# Fitting a nanobody to a HicA toxin

An aspartate sits in a loop of the target, a HicA family toxin from a type II toxin-antitoxin system. The starting nanobody surrounds it with framework and CDR2 residues, while CDR3 reaches a nearby helix.

Target: MPPLAPVSWRELVKRFRELGFEGPYAGGRHPQMRRVDVTVVIPNQHEGDIGVGLLQRILRQAGVSRDEWLGQ

Starting nanobody: EVQLVESGGGLVQPGGSLRLSCAASGVDTSRSLMGWFRQAPGKGREFVATHILWGSSTRTNYADSVKGRFTISRDNAGNSVYLQMNSLRAEDTAVYYCLFLRLFGRGSPKPEKYWGQGTQVTVSS

Predicted structure:
């Protein structure tokens, strides 16, 4: 099973859209992506790539499993 | 053609129970979110519960207002979703709509969302 890897902000958004999330929407200090049942806060676009540690926290908040994220 | 057919609504006294069913056809459900939303007269449609199926893995989510009273489940084939509603209250009165959201692997088409036509639940003395 391949390990999680850092991703760009644009790839994060694209993958979340494929998993049924919409957005990003403006939401206070940070943008939000929303699915029918959950809202997740993501980093601002200009903050660079998203490292594995932050990615793991984002996936946990969103209720997205590693297999779902990897498309396996 | 995708179709969602809800059933199981009805009239029940406060404290009673109902079980809603929603059958999906015309779509691959092996990677999907199915769930329930409800709409009371004069209000917007609100989230109730969701069940995500991804291969053999499952996840559920509930609105705070129904946690501990409602349970969502899916049949082994994944084509039907159920909502067991216990300890019903007057504020649970609404039309309940089934939702289907198709999920995809990486590089796939945009997910598609489908709604059923609704089933009435009325909780009244």
């Amino acid at each position: 099973m391949p390990p999680l890897a850092p991703v760009s902000w644009r790839e994060l958004v694209k993958r979340f859209r494929e998993l049924g999330f919409e957005g990003p929407y403006a939401g206070g200090r940070h943008p939000q992506m929303r699915r029918v049942d959950v809202t997740v806060v993501i980093p601002n676009q200009h903050e660079g790539d998203i490292g594995v540690g932050l990615l793991q926290r984002i996936l946990r908040q969103a209720g997205v499993s590693r297999d779902e994220w990897l498309g396996q | 053609e995708v179709q969602l057919v809800e059933s199981g609504g009805g009239l029940v006294q406060p404290g009673g129970s109902l079980r809603l069913s929603c059958a999906a056809s015309g779509v691959d459900t092996s990677r999907s979110l199915m769930g329930w939303f409800r709409q009371a007269p004069g209000k917007g449609r609100e989230f109730v519960a969701t069940h995500i199926l991804w291969g053999s893995s499952t996840r559920t989510n509930y609105a705070d207002s129904v946690k501990g009273r409602f349970t969502i489940s899916r049949d082994n084939a994944g084509n039907s979703v159920y909502l067991q509603m216990n300890s019903l209250r007057a504020e649970d009165t609404a039309v309940y709509y089934c939702l289907f959201l198709r999920l995809f692997g990486r590089g796939s088409p945009k997910p598609e969302k489908y709604w059923g036509q609704g089933t009435q639940v009325t909780v009244s003395s």

All structures and binding outcomes here are computational predictions, not experimental measurements. Numbering is sequential along each chain rather than by antibody convention. Every edit is in the binder, and each mutant is built on and compared with the baseline, the best design so far.

## I52Y + L101F

Problem: I52 in CDR2 grazes target R35 and E68, and L101 in CDR3 rests against R35. What do two aromatic rings do?

Solution: The mutant ranks worse and is dropped. Y52 lies against target R35 and E68 without hydrogen bonding, and F101 adds target G20. These added contacts do not explain the decline.

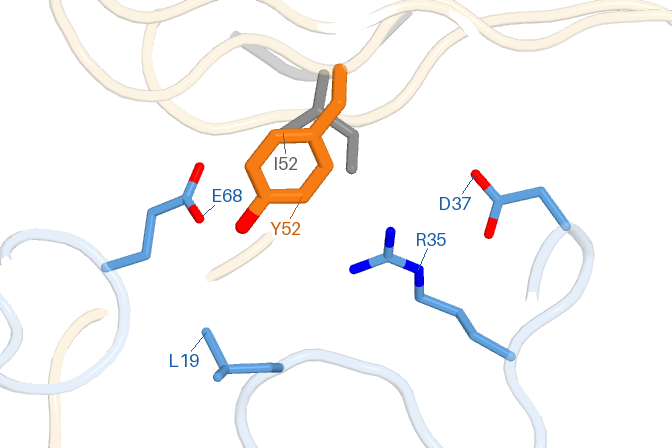
I52Y near target R35 and E68, with the old side chain gray, the new one orange and target residues blue. Only one of the repeated predictions is pictured each time, with dashes for its possible hydrogen bonds; some don't hold up in repeat predictions, and the text doesn't count them.

## L33W + I52V

Problem: L33 in CDR1 contacts target R35 and V36, beside the lightly engaged I52. What if one grows and the other shrinks?

Solution: This is a poorer predicted binder, with no reliable placement on the target. Tryptophan may be too bulky here, but the edits cannot be separated.

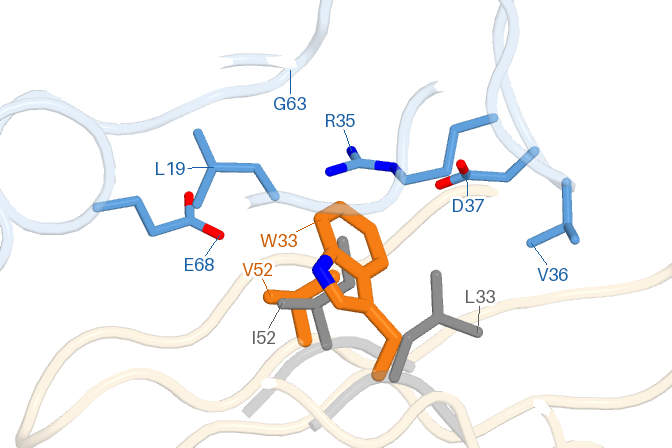
L33W + I52V near target R35, V36 and E68.

## W54N + R106Y

Problem: W54 in CDR2 covers target L19, D67, E68 and G71 and hydrogen-bonds to Q72's backbone. R106 in CDR3 contacts target R15 and L70 and forms a salt bridge with E11. How does replacing both fare?

Solution: The mutant scores far below the baseline, and its pose is uncertain. Losing a broad ring and a charge pair together is a plausible cause.

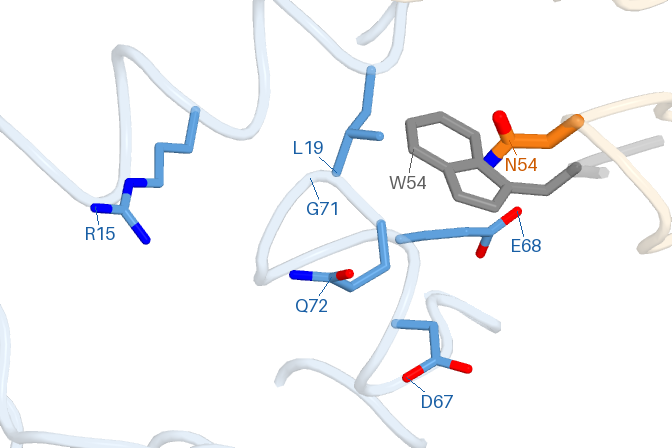
W54N near target D67, E68, G71 and Q72.

## G105D + P111W

Problem: In CDR3, G105 skims target R15, E18 and G71, while P111 meets E18 and G20. What do larger residues bring?

Solution: The pair is predicted to be neutral and is not kept. D105 finds no lasting partner, W111 meets target E22, and binder R106 loses its salt bridge, which suggests that bridge is dispensable.

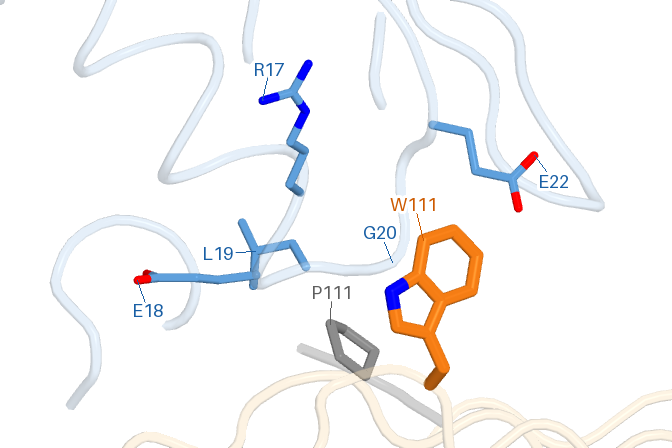
P111W near target E18, G20 and E22.

## W54Y + L101F

Problem: W54 spans target L19, D67, E68, G71 and Q72, and L101 touches R35. What follows from a smaller ring at 54 and a new one at 101?

Solution: The mutant is a better predicted binder and becomes the baseline. Y54 keeps most of tryptophan's contacts, though not target L19 or the Q72 hydrogen bond. F101 reaches target G20 as well as R35. Both rings plausibly suit these surfaces, but neither earns the credit alone.

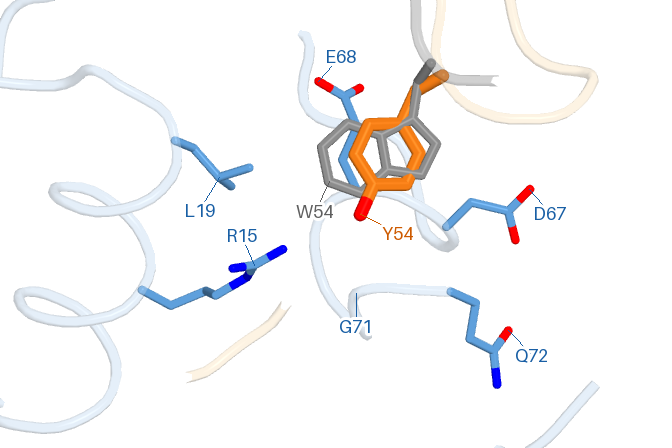
W54Y near target D67, E68, G71 and Q72.

## I52Y + S108G

Problem: I52 now brushes target R35, D37 and E68, and S108 in CDR3 brushes E18. How do tyrosine and glycine compare?

Solution: The pair is predicted to be deleterious and is dropped. Y52 hydrogen-bonds to target E68, but binder Y54 loses target D67 and G71. In this setting, one tyrosine may gain at the other's expense.

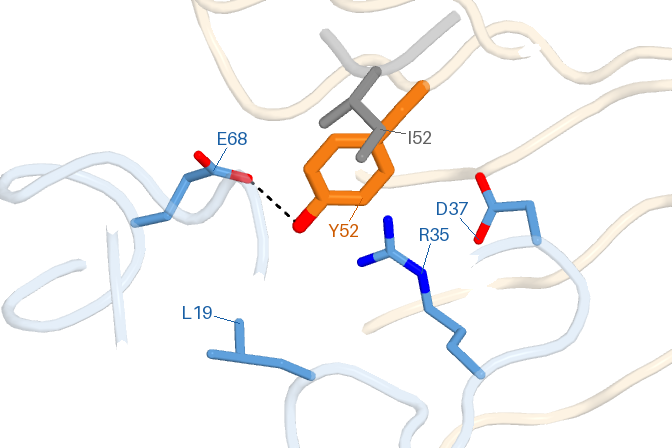
I52Y near target R35, D37 and E68.

## S56K + K110E

Problem: S56 in CDR2 just reaches target D67, and K110 in CDR3 just reaches R17 and E22. Do charges opposite to D67 and R17 matter?

Solution: The ranking is essentially unchanged, so the baseline stays. K56 makes no steady contact, and E110 meets target R17 without a salt bridge. Both positions probably lie too far out to matter much.

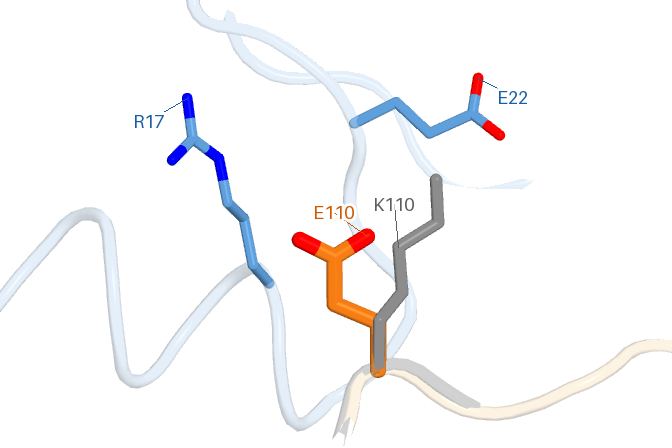
K110E near target R17 and E22.

## G105I + P111F

Problem: G105 hydrogen-bonds through its backbone to target R15, and P111 lies against E18 and G20. What do hydrophobic replacements do?

Solution: The mutant scores level with the baseline and is set aside. I105 grazes target G71 and F111 has no stable partner. Binder F104 gains contacts with target R15 and E18, perhaps offsetting losses nearby.

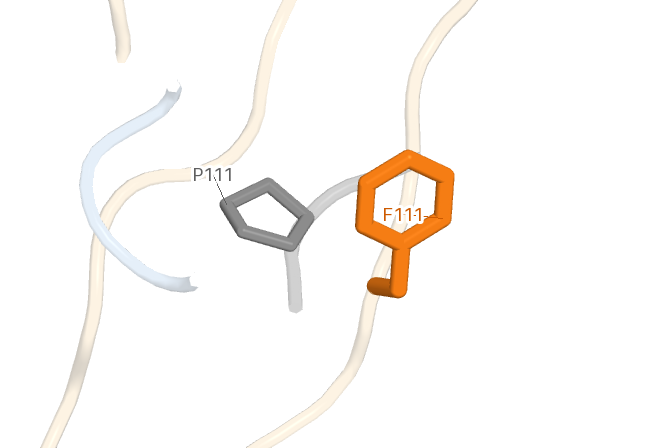
P111F, with the old binder laid onto the new pose and no target residue close enough to draw.

## L33I + I52Y

Problem: L33 contacts target R35 and V36, while I52 only skims R35, D37 and E68. What does isoleucine at 33 do alongside tyrosine at 52?

Solution: This mutant is predicted to bind far more tightly and is the new baseline. I33 keeps target V36 but releases R35. Y52 lies against target S65 and E68, hydrogen-bonding to both side chains and to S65's backbone. Both earlier Y52 mutants retained L33 and ranked worse, so I33 may let the ring settle where its hydroxyl can both donate and accept hydrogen bonds.

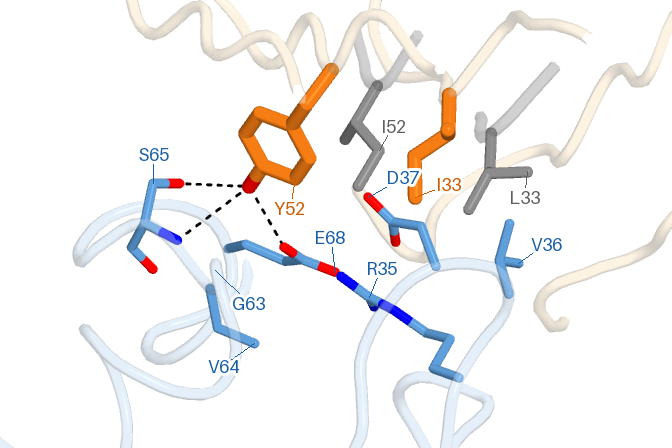
L33I + I52Y near target R35, V36, S65 and E68.

## Y52E + R106L

Problem: Y52 bonds to target S65 and E68, whereas R106 now only grazes Q72. Can glutamate and leucine stand in?

Solution: The mutant ranks far worse and has no dependable pose. Glutamate may be repelled by target E68, though R106L could contribute too.

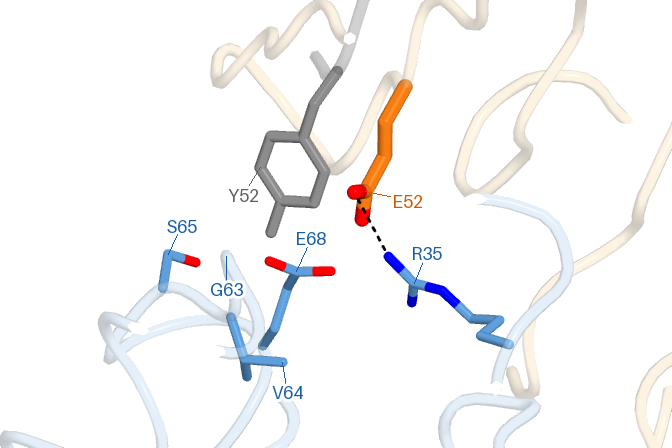
Y52E near target S65 and E68.

## Y52I + F101Q

Problem: Y52 engages target S65 and E68, and F101 covers R35 and V36. What happens without these rings?

Solution: Predicted binding is much weaker, and the pose shifts. I52 and Q101 make only glancing contacts. Isoleucine cannot replace the hydroxyl's bonds, and glutamine probably covers valine poorly.

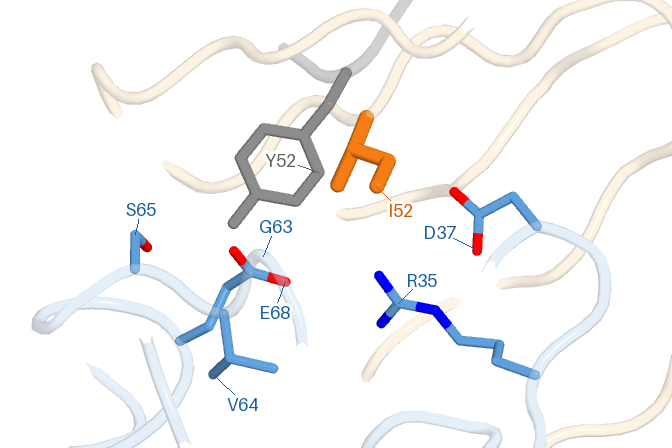
Y52I near target R35, S65 and E68.

## T50A + L103W

Problem: T50 in CDR2 touches and hydrogen-bonds to target D37, while L103 in CDR3 meets E68. What comes of trimming one and enlarging the other?

Solution: The pair is predicted to be strongly deleterious. A50 cannot hydrogen-bond through its side chain, W103 meets target L19 and G20, and the binder moves, breaking Y52's bonds to target S65. Either edit could be dislodging it.

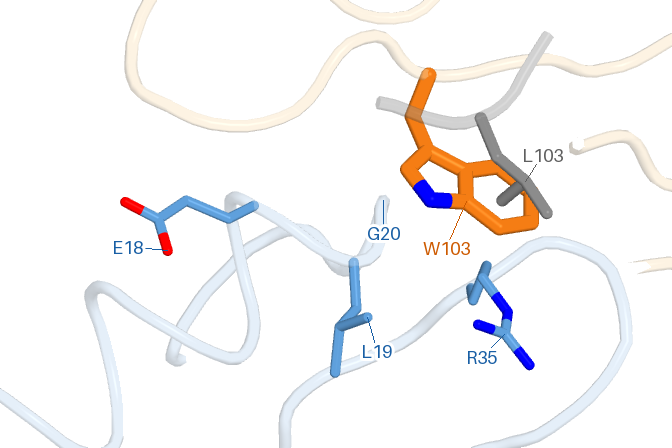
L103W near target L19 and G20, with the old binder laid onto the new pose.

## Y52V + Y54W

Problem: Y52 bonds to target S65 and E68. Y54 contacts target D67, E68 and Q72, bonding to Q72's backbone. How do valine and tryptophan fare?

Solution: The mutant ranks far below the baseline. W54 spreads across target L19, D67, E68 and G71, but V52 hardly reaches the target. A wider ring at 54 apparently cannot make up for the lost hydrogen bonds.

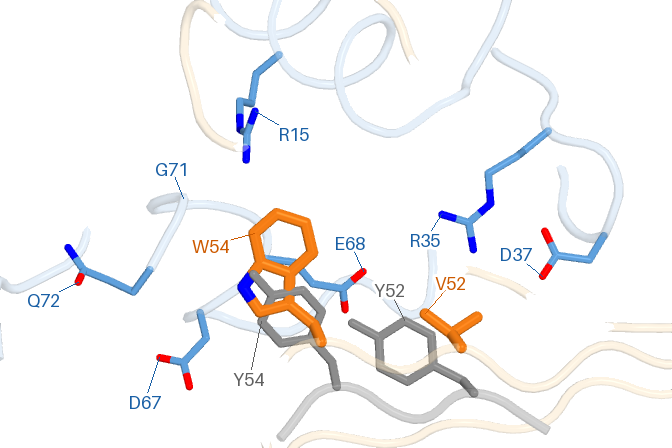
Y52V + Y54W near target R35, D67, E68 and G71.

## R31Y + Y54A

Problem: R31 in CDR1 and Y54 both hydrogen-bond to target Q72's backbone, and Y54 also covers D67 and E68. Can the ring move from 54 to 31?

Solution: The result is a much poorer predicted binder that cannot be placed reliably. As with W54N, losing the ring may matter, though each time a second edit clouds the cause.

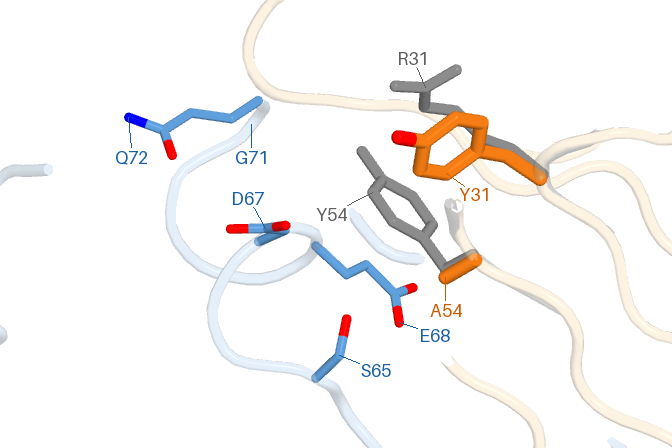
R31Y + Y54A near target D67, E68 and Q72, with the mutant laid onto the earlier pose.

## R31S + Y52M

Problem: R31 reaches target Q72's backbone, and Y52 holds S65 and E68. Do serine and methionine serve?

Solution: This mutant ranks far worse, with an unresolved pose. Serine is probably too short to reach Q72, and methionine lacks tyrosine's hydroxyl.

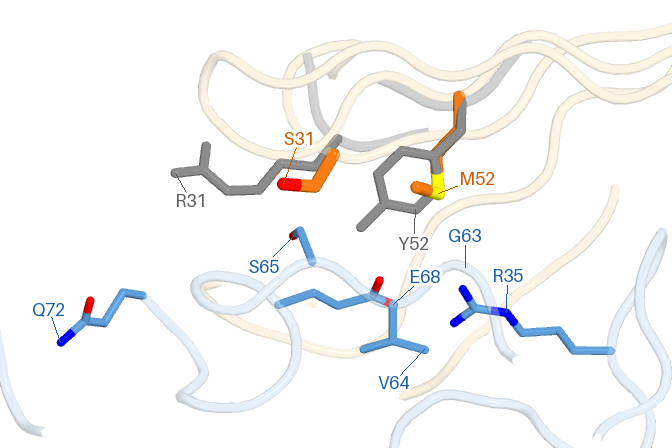
R31S + Y52M near target S65, E68 and Q72, with the mutant laid onto the earlier pose.

## G105R + S108G

Problem: Neither G105 nor S108 now holds a steady target contact. What do arginine and glycine change?

Solution: The mutant scores above the baseline and is kept. R105 hydrogen-bonds to target Q72's backbone as binder Y54 loses that bond, and binder F104 gains target E18. Arginine's reach and charge may suit the end of the target chain. G108 has no steady contact but could help the loop bend.

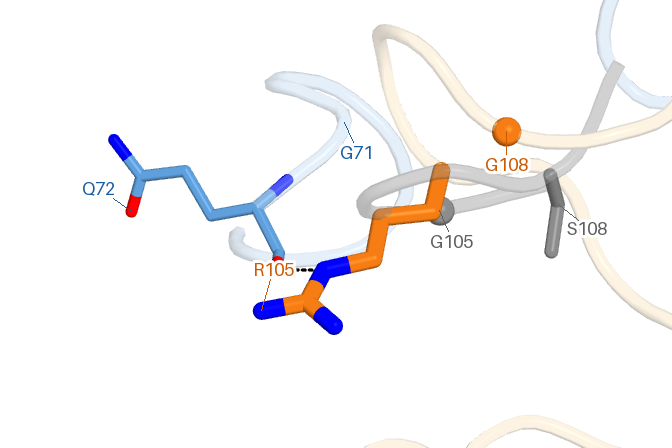
G105R + S108G near target G71 and Q72.

## The resulting design

The best design carries L33I + I52Y + W54Y + L101F + G105R + S108G. It ranks far better than the start, and its interface is predicted with confidence.

Final nanobody: EVQLVESGGGLVQPGGSLRLSCAASGVDTSRSIMGWFRQAPGKGREFVATHYLYGSSTRTNYADSVKGRFTISRDNAGNSVYLQMNSLRAEDTAVYYCLFFRLFRRGGPKPEKYWGQGTQVTVSS

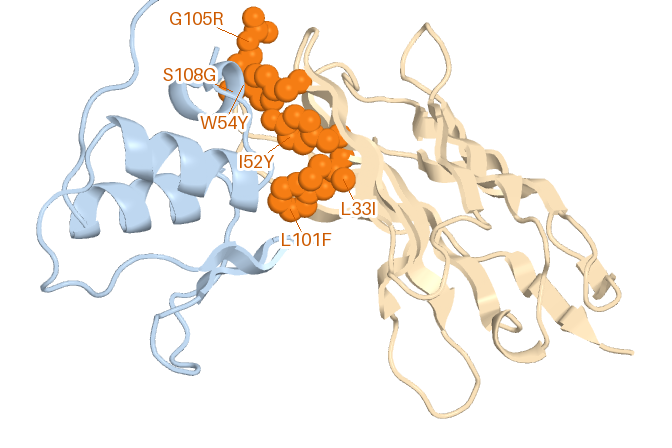
The final complex, with the target pale blue, the binder pale orange and changed side chains as orange spheres.

## What this target wants

The predictions favor hydrophobic cover for target V36, from binder I33, F37, L99 and F101. They favor polar partners for target D37: hydrogen bonds from binder T50 and N61 and a salt bridge from R59, with F47 alongside.

Target S65 and E68 suit a tyrosine at binder position 52, though it ranks better only in designs with I33. An aromatic ring at 54 covers target D67 and E68, and arginines at 31 and 105 reach target Q72's backbone.

The predictions disfavor mutants that strip these rings, replace R31 or pair T50A with L103W, although paired edits leave individual blame uncertain. The edits tried at binder positions 56, 110 and 111 bring no predicted gain.